Editing a minibinder against a DUF2508 family protein

The target is a DUF2508 family protein from Bacillaceae, and the sequence used here may be a single domain of it.

Target sequence: MLFKRKGYLRKQADQSLLQTLHELKDVWNKQKEIVERSVEPSGAVLAKLKVDEAKYFFLLKEAKRRKIRMG

The site is helical. The target's Ala47, Val51, Ala54, Phe58 and Leu59 form a nonpolar strip, bordered by charged residues such as Lys55, Lys61, Glu62, Arg65 and Arg66. The binder is a small helical protein of 82 residues.

Starting binder: MSLEEQIDEIVDTAAEELGDPEFAEALKKKAKEYVKKYEPGKDPVEALLEILVKAMMEVESPDPISALEFFDVVVEVLKSKQ

Modelled complex:
Amino acid sequence: MLFKRKGYLRKQADQSLLQTLHELKDVWNKQKEIVERSVEPSGAVLAKLKVDEAKYFFLLKEAKRRKIRMG
Amino acid sequence: MSLEEQIDEIVDTAAEELGDPEFAEALKKKAKEYVKKYEPGKDPVEALLEILVKAMMEVESPDPISALEFFDVVVEVLKSKQ
Repeated sequence: MLFKRKGYLRKQADQSLLQTLHELKDVWNKQKEIVERSVEPSGAVLAKLKVDEAKYFFLLKEAKRRKIRMG
Repeated sequence: MSLEEQIDEIVDTAAEELGDPEFAEALKKKAKEYVKKYEPGKDPVEALLEILVKAMMEVESPDPISALEFFDVVVEVLKSKQ
């Protein structure tokens, strides 16, 4: 029973980071669609695209470094 | 004000809001490396954004979810300097 709890807590931490990755990917994809549909996207819209992309890849790199697994 | 001085001001302001001086010092050091490769003629705000974003991606963080807040605060500080 005690050792089962340790594995459970690790899976919860991994799930939280993976959930954040999915959210960042979705935000980045939505911003790409805005830019793609825009005739003349503003500087602010283009800057947000760059930041959304950077946040996603930043967290992805950290997840890979921590060797996050589904099992 | 030079790009290096602007980087110091922007990052130090963000660090005060987030209470993360160690990440801020690493970010400033990395950003200044990219300033040396800065292409003249770009809009200064665009140059600072590119430099800071690229530098933030290279800095390691023991709490990467919290480090995401640095991206947002740096951008807000940069906008307020216009």

All structures and binding outcomes here are computational predictions, not measured in any experiment.

At the start, the binder's third helix sets Leu49 against the target's Ala47 and Met57 against its Ala54. In the following loop, binder Glu60 forms a salt bridge with target Arg65. The fourth helix gathers Pro64, Ala67, Leu68 and Phe71 around target Phe58, pairs Asp72 with target Lys55, and rests Val75 on target Val51. Every edit is to the binder, and each round is built on and compared with the best design so far.

Round 1 makes Leu68→Phe, and the result is less likely to bind, by the model. The leucine sits among the target's Leu24, Lys55 and Phe58, whereas the variant cannot be placed reliably on the target. A rigid ring may fit poorly where a smaller, branched side chain sits well.

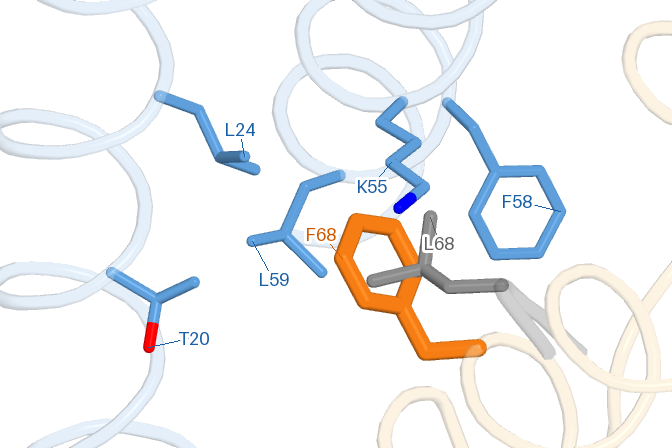
Leu68→Phe near target Leu24, Lys55 and Phe58, with the old side chain in gray, the new one in orange and target residues in blue. Here and below, any dashes link polar atoms that lie close in one sampled model; the description keeps to bonds found in a majority of the models.

Round 2 tries Met57→Trp/Glu60→Asp/Val75→Ala, which is expected to be a weaker binder. The tryptophan lies against target Phe57, Phe58 and Lys61 instead of Ala54, the aspartate loses the salt bridge to target Arg65, and the alanine still meets target Val51. Binder Pro62 also loses its backbone hydrogen bond to target Arg66. A loosened loop may be the cost, but no single edit can be blamed.

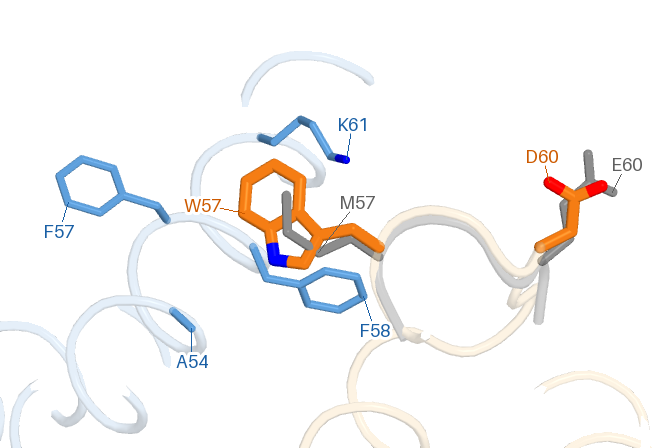
Met57→Trp/Glu60→Asp near target Ala54, Phe57, Phe58 and Lys61, with the old binder laid onto the new pose.

In round 3, Phe71→Leu leaves the design less likely to bind, by the model. The original ring touches target Ala54, Lys55 and Phe58, and with leucine the binding arrangement becomes uncertain. The smaller side chain perhaps covers too little of this patch.

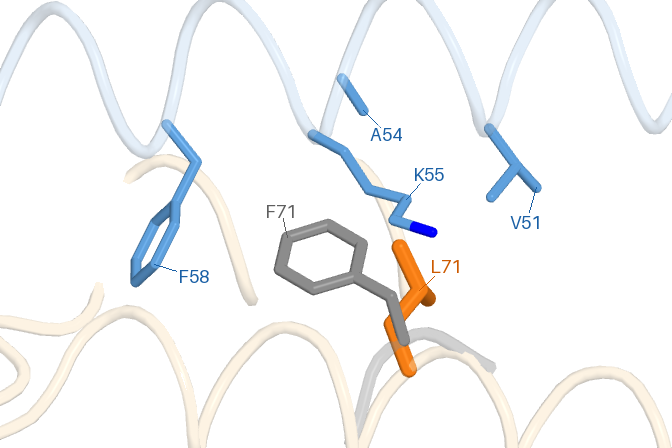
Phe71→Leu laid onto the earlier pose, beside target Val51, Ala54, Lys55 and Phe58.

Round 4 tests Leu68→Gln, and a far weaker binder is expected. No dependable complex emerges. Glutamine would put a polar amide between target Leu24 and Phe58, where it probably sheds water without finding hydrogen-bond partners.

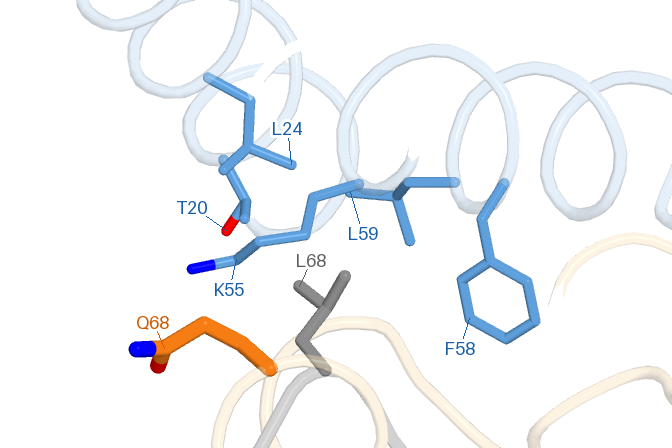
Leu68→Gln laid onto the earlier pose, among target Leu24, Lys55, Phe58 and Leu59.

Round 5 combines Val53→Gln/Leu68→Arg/Asp72→Gly, and the variant is far less likely to bind, by the model. The pose is again unresolved. Together the edits enlarge a side chain that only grazes the target, put a charge into leucine's nonpolar niche, and trade the salt bridge to target Lys55 for a glycine, which tends to destabilize helices. Any of these could contribute.

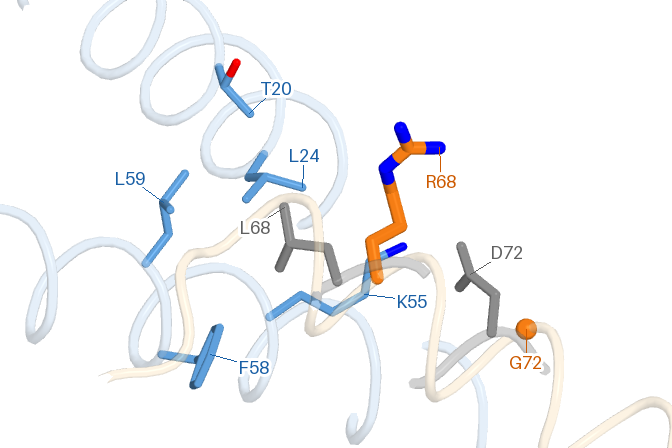
Leu68→Arg/Asp72→Gly laid onto the earlier pose, near target Leu24, Lys55 and Phe58.

Round 6, Leu68→Tyr, is expected to give a far weaker binder. Leucine's contacts give way to no settled arrangement. With phenylalanine and glutamine also faring poorly, the position seems sensitive to both shape and polarity, and tyrosine changes both. The starting binder remains the best design so far.

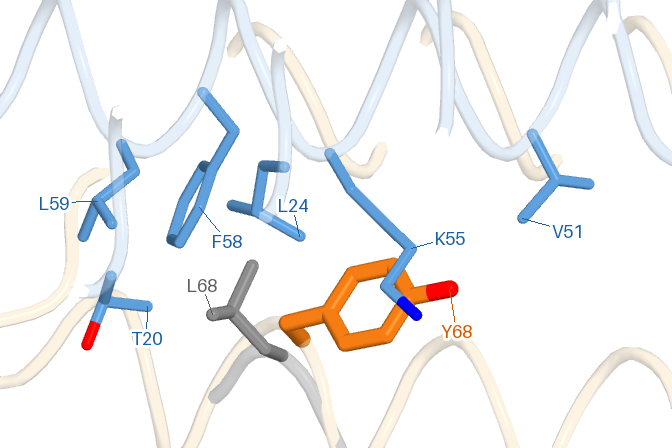
Leu68→Tyr laid onto the earlier pose, among target Thr20, Leu24, Lys55 and Phe58.

Round 7 makes Met56→Leu, and the design is far more likely to bind, by the model. Methionine only brushes target Phe58, but leucine, in the third helix, nestles against target Ala54, Lys55 and Phe58. Along that helix, binder Glu50 gains a salt bridge to target Lys50, while binder Val53 and Met57 reach target Val51 and Phe57 respectively. The binder's Leu68 and Phe71 give up some contact. The compact leucine plausibly seats the third helix more snugly on the strip, and it is carried forward.

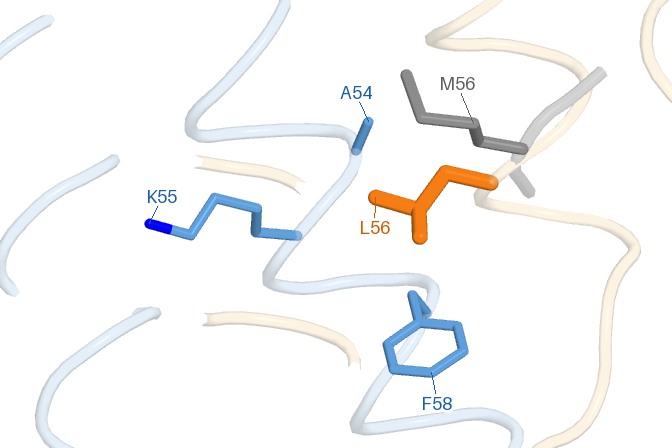
Met56→Leu beside target Ala54, Lys55 and Phe58.

In round 8, Glu60→Asp leaves predicted binding about the same. Glutamate lies along target Arg65, whereas the shorter aspartate forms a salt bridge with target Lys61 and comes close to the like-charged target Glu62. Attraction and repulsion may roughly cancel, and glutamate stays.

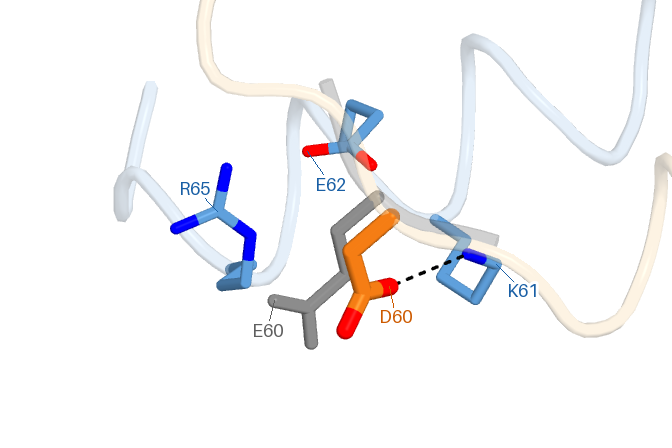
Glu60→Asp near target Lys61, Glu62 and Arg65.

Round 9 introduces Phe71→Tyr, which makes binding far less likely, by the model. The phenylalanine now only skims the target, while tyrosine presses against target Ala54, Lys55 and Phe58. Meanwhile the binder's Val53 and Leu56 both lose target Ala54, and Val53 loses target Val51 too. The longer side chain may push the third helix away, so a local gain in contact can be a loss overall. The edit is dropped.

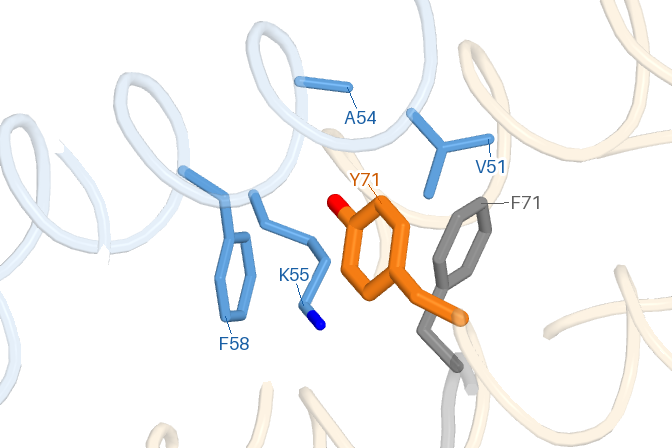
Phe71→Tyr beside target Val51, Ala54, Lys55 and Phe58.

Round 10 tries Val53→Thr, and a stronger binder is expected. Valine touches target Lys50, Val51 and Ala54, and the similarly shaped threonine keeps the latter two. Backbone hydrogen bonds to target Lys61 and Arg66 disappear, so the contacts do not explain the gain. Thr53 joins the best design so far.

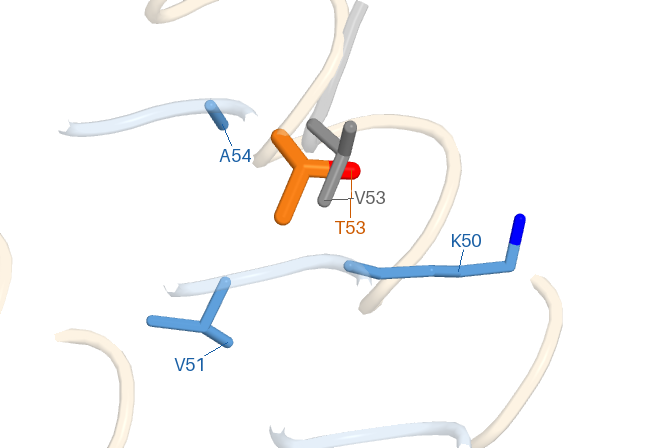
Val53→Thr beside target Lys50, Val51 and Ala54.

With Asp72→Arg in round 11, the design is about as likely to bind, by the model. The salt bridge to target Lys55 becomes a glancing contact, while binder Ser61 regains a backbone hydrogen bond to target Arg66. Tolerance of a reversed charge suggests that this bridge contributes little here. Aspartate is retained.

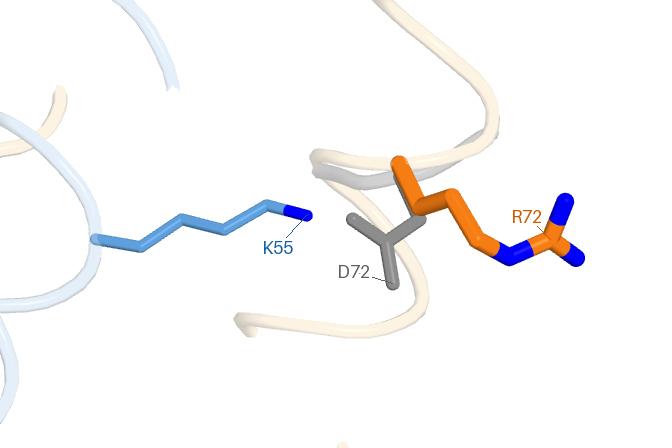
Asp72→Arg next to target Lys55.

Round 12 brings Val45→Phe/Glu50→Ser/Asp63→Lys, and the result is more likely to bind, by the model. None of the old residues has a steady hold on the target at this stage. The new phenylalanine reaches target Ala47, the serine lightly meets target Lys50, and the lysine, in the loop, just reaches target Arg66. The ring may extend the nonpolar interface, but its share cannot be separated from the changes in charge. All three edits are carried forward.

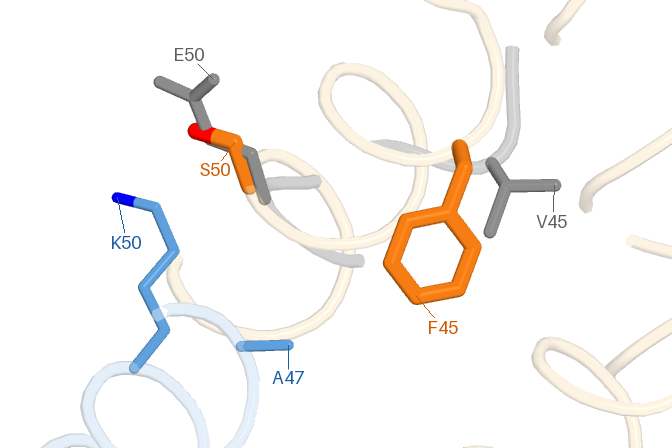
Val45→Phe/Glu50→Ser near target Ala47 and Lys50.

Round 13, Ser61→Thr, leaves expected binding essentially unchanged. Threonine keeps serine's backbone hydrogen bond to target Glu62, adds others to target Arg65 and Arg66, and leans on target Phe58. Elsewhere, binder Leu68 regains target Leu24 and binder Ile65 loses target Leu59. The added contacts bring no clear benefit, and serine stays.

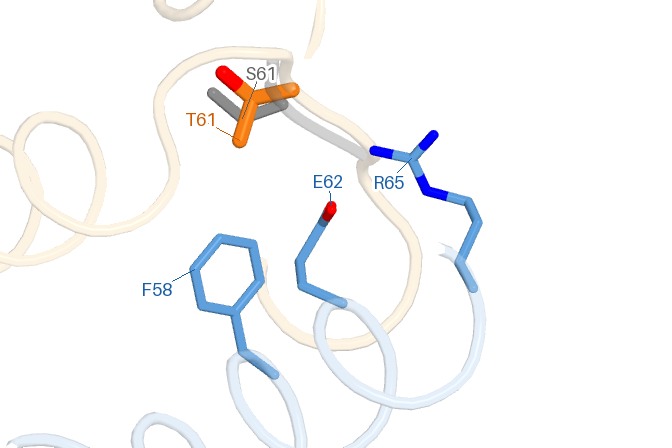
Ser61→Thr near target Phe58, Glu62 and Arg65.

Round 14 joins Leu49→Asn/Met57→Ile/Ser61→Thr, and the expected result is a far weaker binder. The asparagine keeps target Ala47 but loses Lys50, the isoleucine keeps target Ala54 but loses Phe57, and the threonine touches target Phe58 without serine's bond to Glu62. The binder's unedited Leu56 loses its grip on target Ala54, Lys55 and Phe58, which may be the main cost. These edits are set aside.

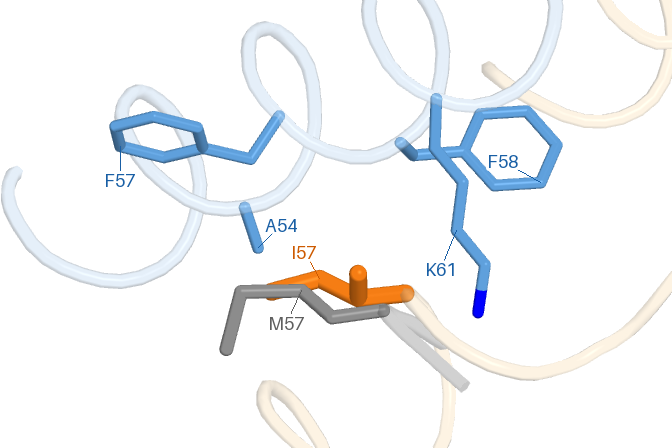
Met57→Ile near target Ala54, Phe57, Phe58 and Lys61.

Round 15 takes Met57→Ile alone, and binding is about equally likely, by the model. Isoleucine covers target Ala54 and Phe57 just as methionine does, so either medium-sized nonpolar side chain appears to serve. Methionine is kept.

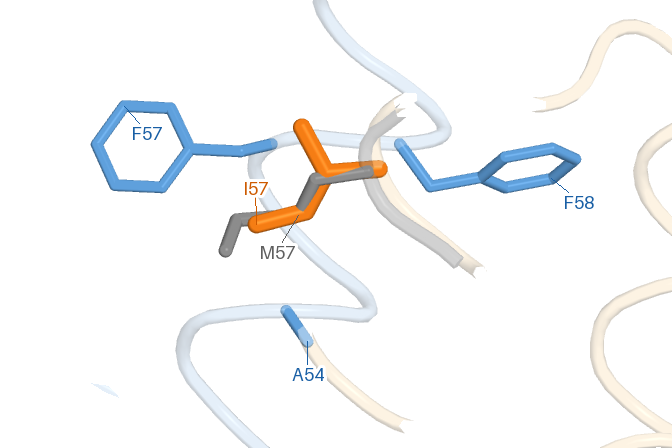
Met57→Ile beside target Ala54, Phe57 and Phe58.

In round 16, Met57→Ile/Val59→Ile/Ser61→Thr gives a binder of similar predicted strength. Binder position 57 holds its contacts, position 59 still only grazes target Phe58 and Glu62, and the threonine engages the target as in round 13. The best design so far is unchanged.

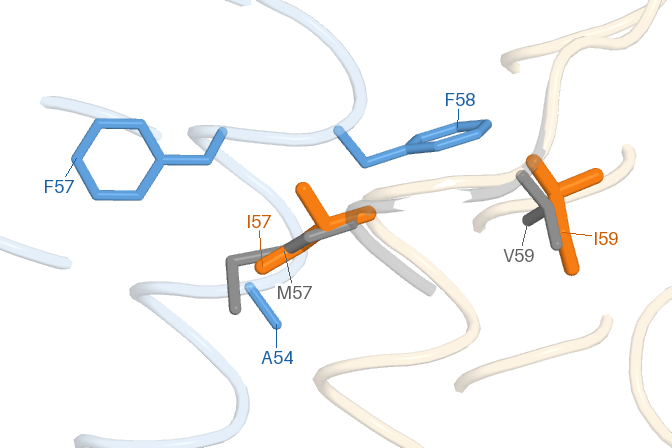
Met57→Ile/Val59→Ile near target Ala54, Phe57 and Phe58.

Round 17 tests Leu49→Asn, which makes little difference to expected binding. Leucine lies against target Ala47 and Lys50. Asparagine stays on Ala47 and hydrogen-bonds to its backbone, while binder Ser50 gains a hydrogen bond to target Lys50, perhaps offsetting the lost nonpolar contact. Leucine stays. Each edit of round 14 is thus tolerated alone, which points to their combination as the trouble.

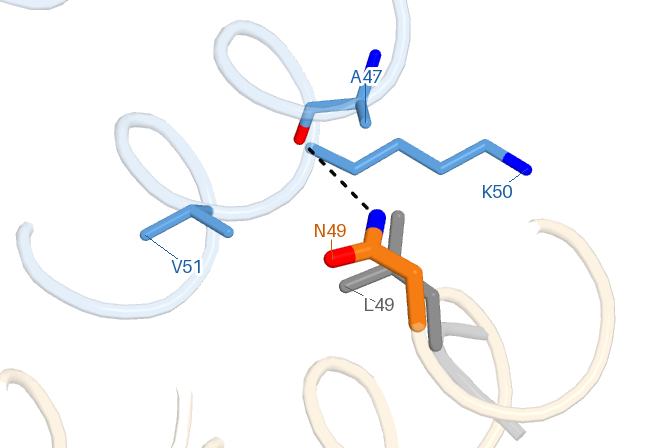
Leu49→Asn beside target Ala47, Lys50 and Val51.

Round 18 makes Glu60→Trp, and the design is far less likely to bind, by the model. Glutamate lies against target Arg65 and forms a salt bridge with it, while the variant finds no convincing placement. Since aspartate is tolerated in round 8, the likely problem is a bulky, uncharged ring at this charged end of the site. Glutamate is kept.

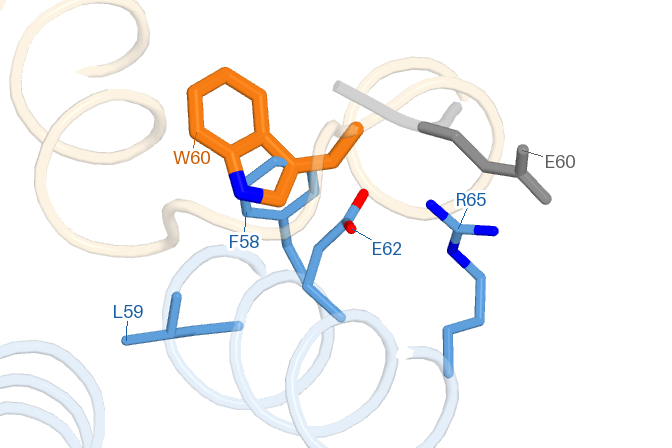
Glu60→Trp laid onto the earlier pose, near target Phe58, Leu59, Glu62 and Arg65.

The best design overall comes from round 12 and carries Val45→Phe/Glu50→Ser/Val53→Thr/Met56→Leu/Asp63→Lys. It is expected to be a far stronger binder than the start, and its interface is predicted with confidence.

Final binder: MSLEEQIDEIVDTAAEELGDPEFAEALKKKAKEYVKKYEPGKDPFEALLSILTKALMEVESPKPISALEFFDVVVEVLKSKQ

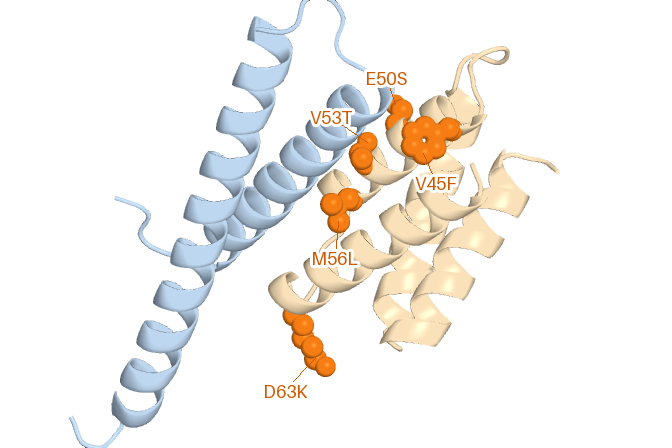
The whole final complex, with the target in pale blue, the binder in pale orange and side chains that differ from the start as orange spheres.

The predictions favor a binder that covers the target's nonpolar strip with closely fitting side chains, above all leucines at binder positions 56 and 68 against target Lys55 and Phe58. The binder's Pro64, Ile65 and Ala67 add to that cover. Around them, the favored binder residues are threonine at 53, methionine or isoleucine at 57, phenylalanine at 71 and an acidic residue at 60, with Phe45, Ser50 and Lys63 supported only as a group. Binder positions 49, 61 and 72 each tolerate the one replacement tried there on its own.

The predictions argue against aromatic or polar residues at binder position 68, leucine or tyrosine at 71, and tryptophan at 60. They also disfavor edits, even individually harmless ones in combination, that draw the binder's Leu56 away from the target's Ala54, Lys55 and Phe58.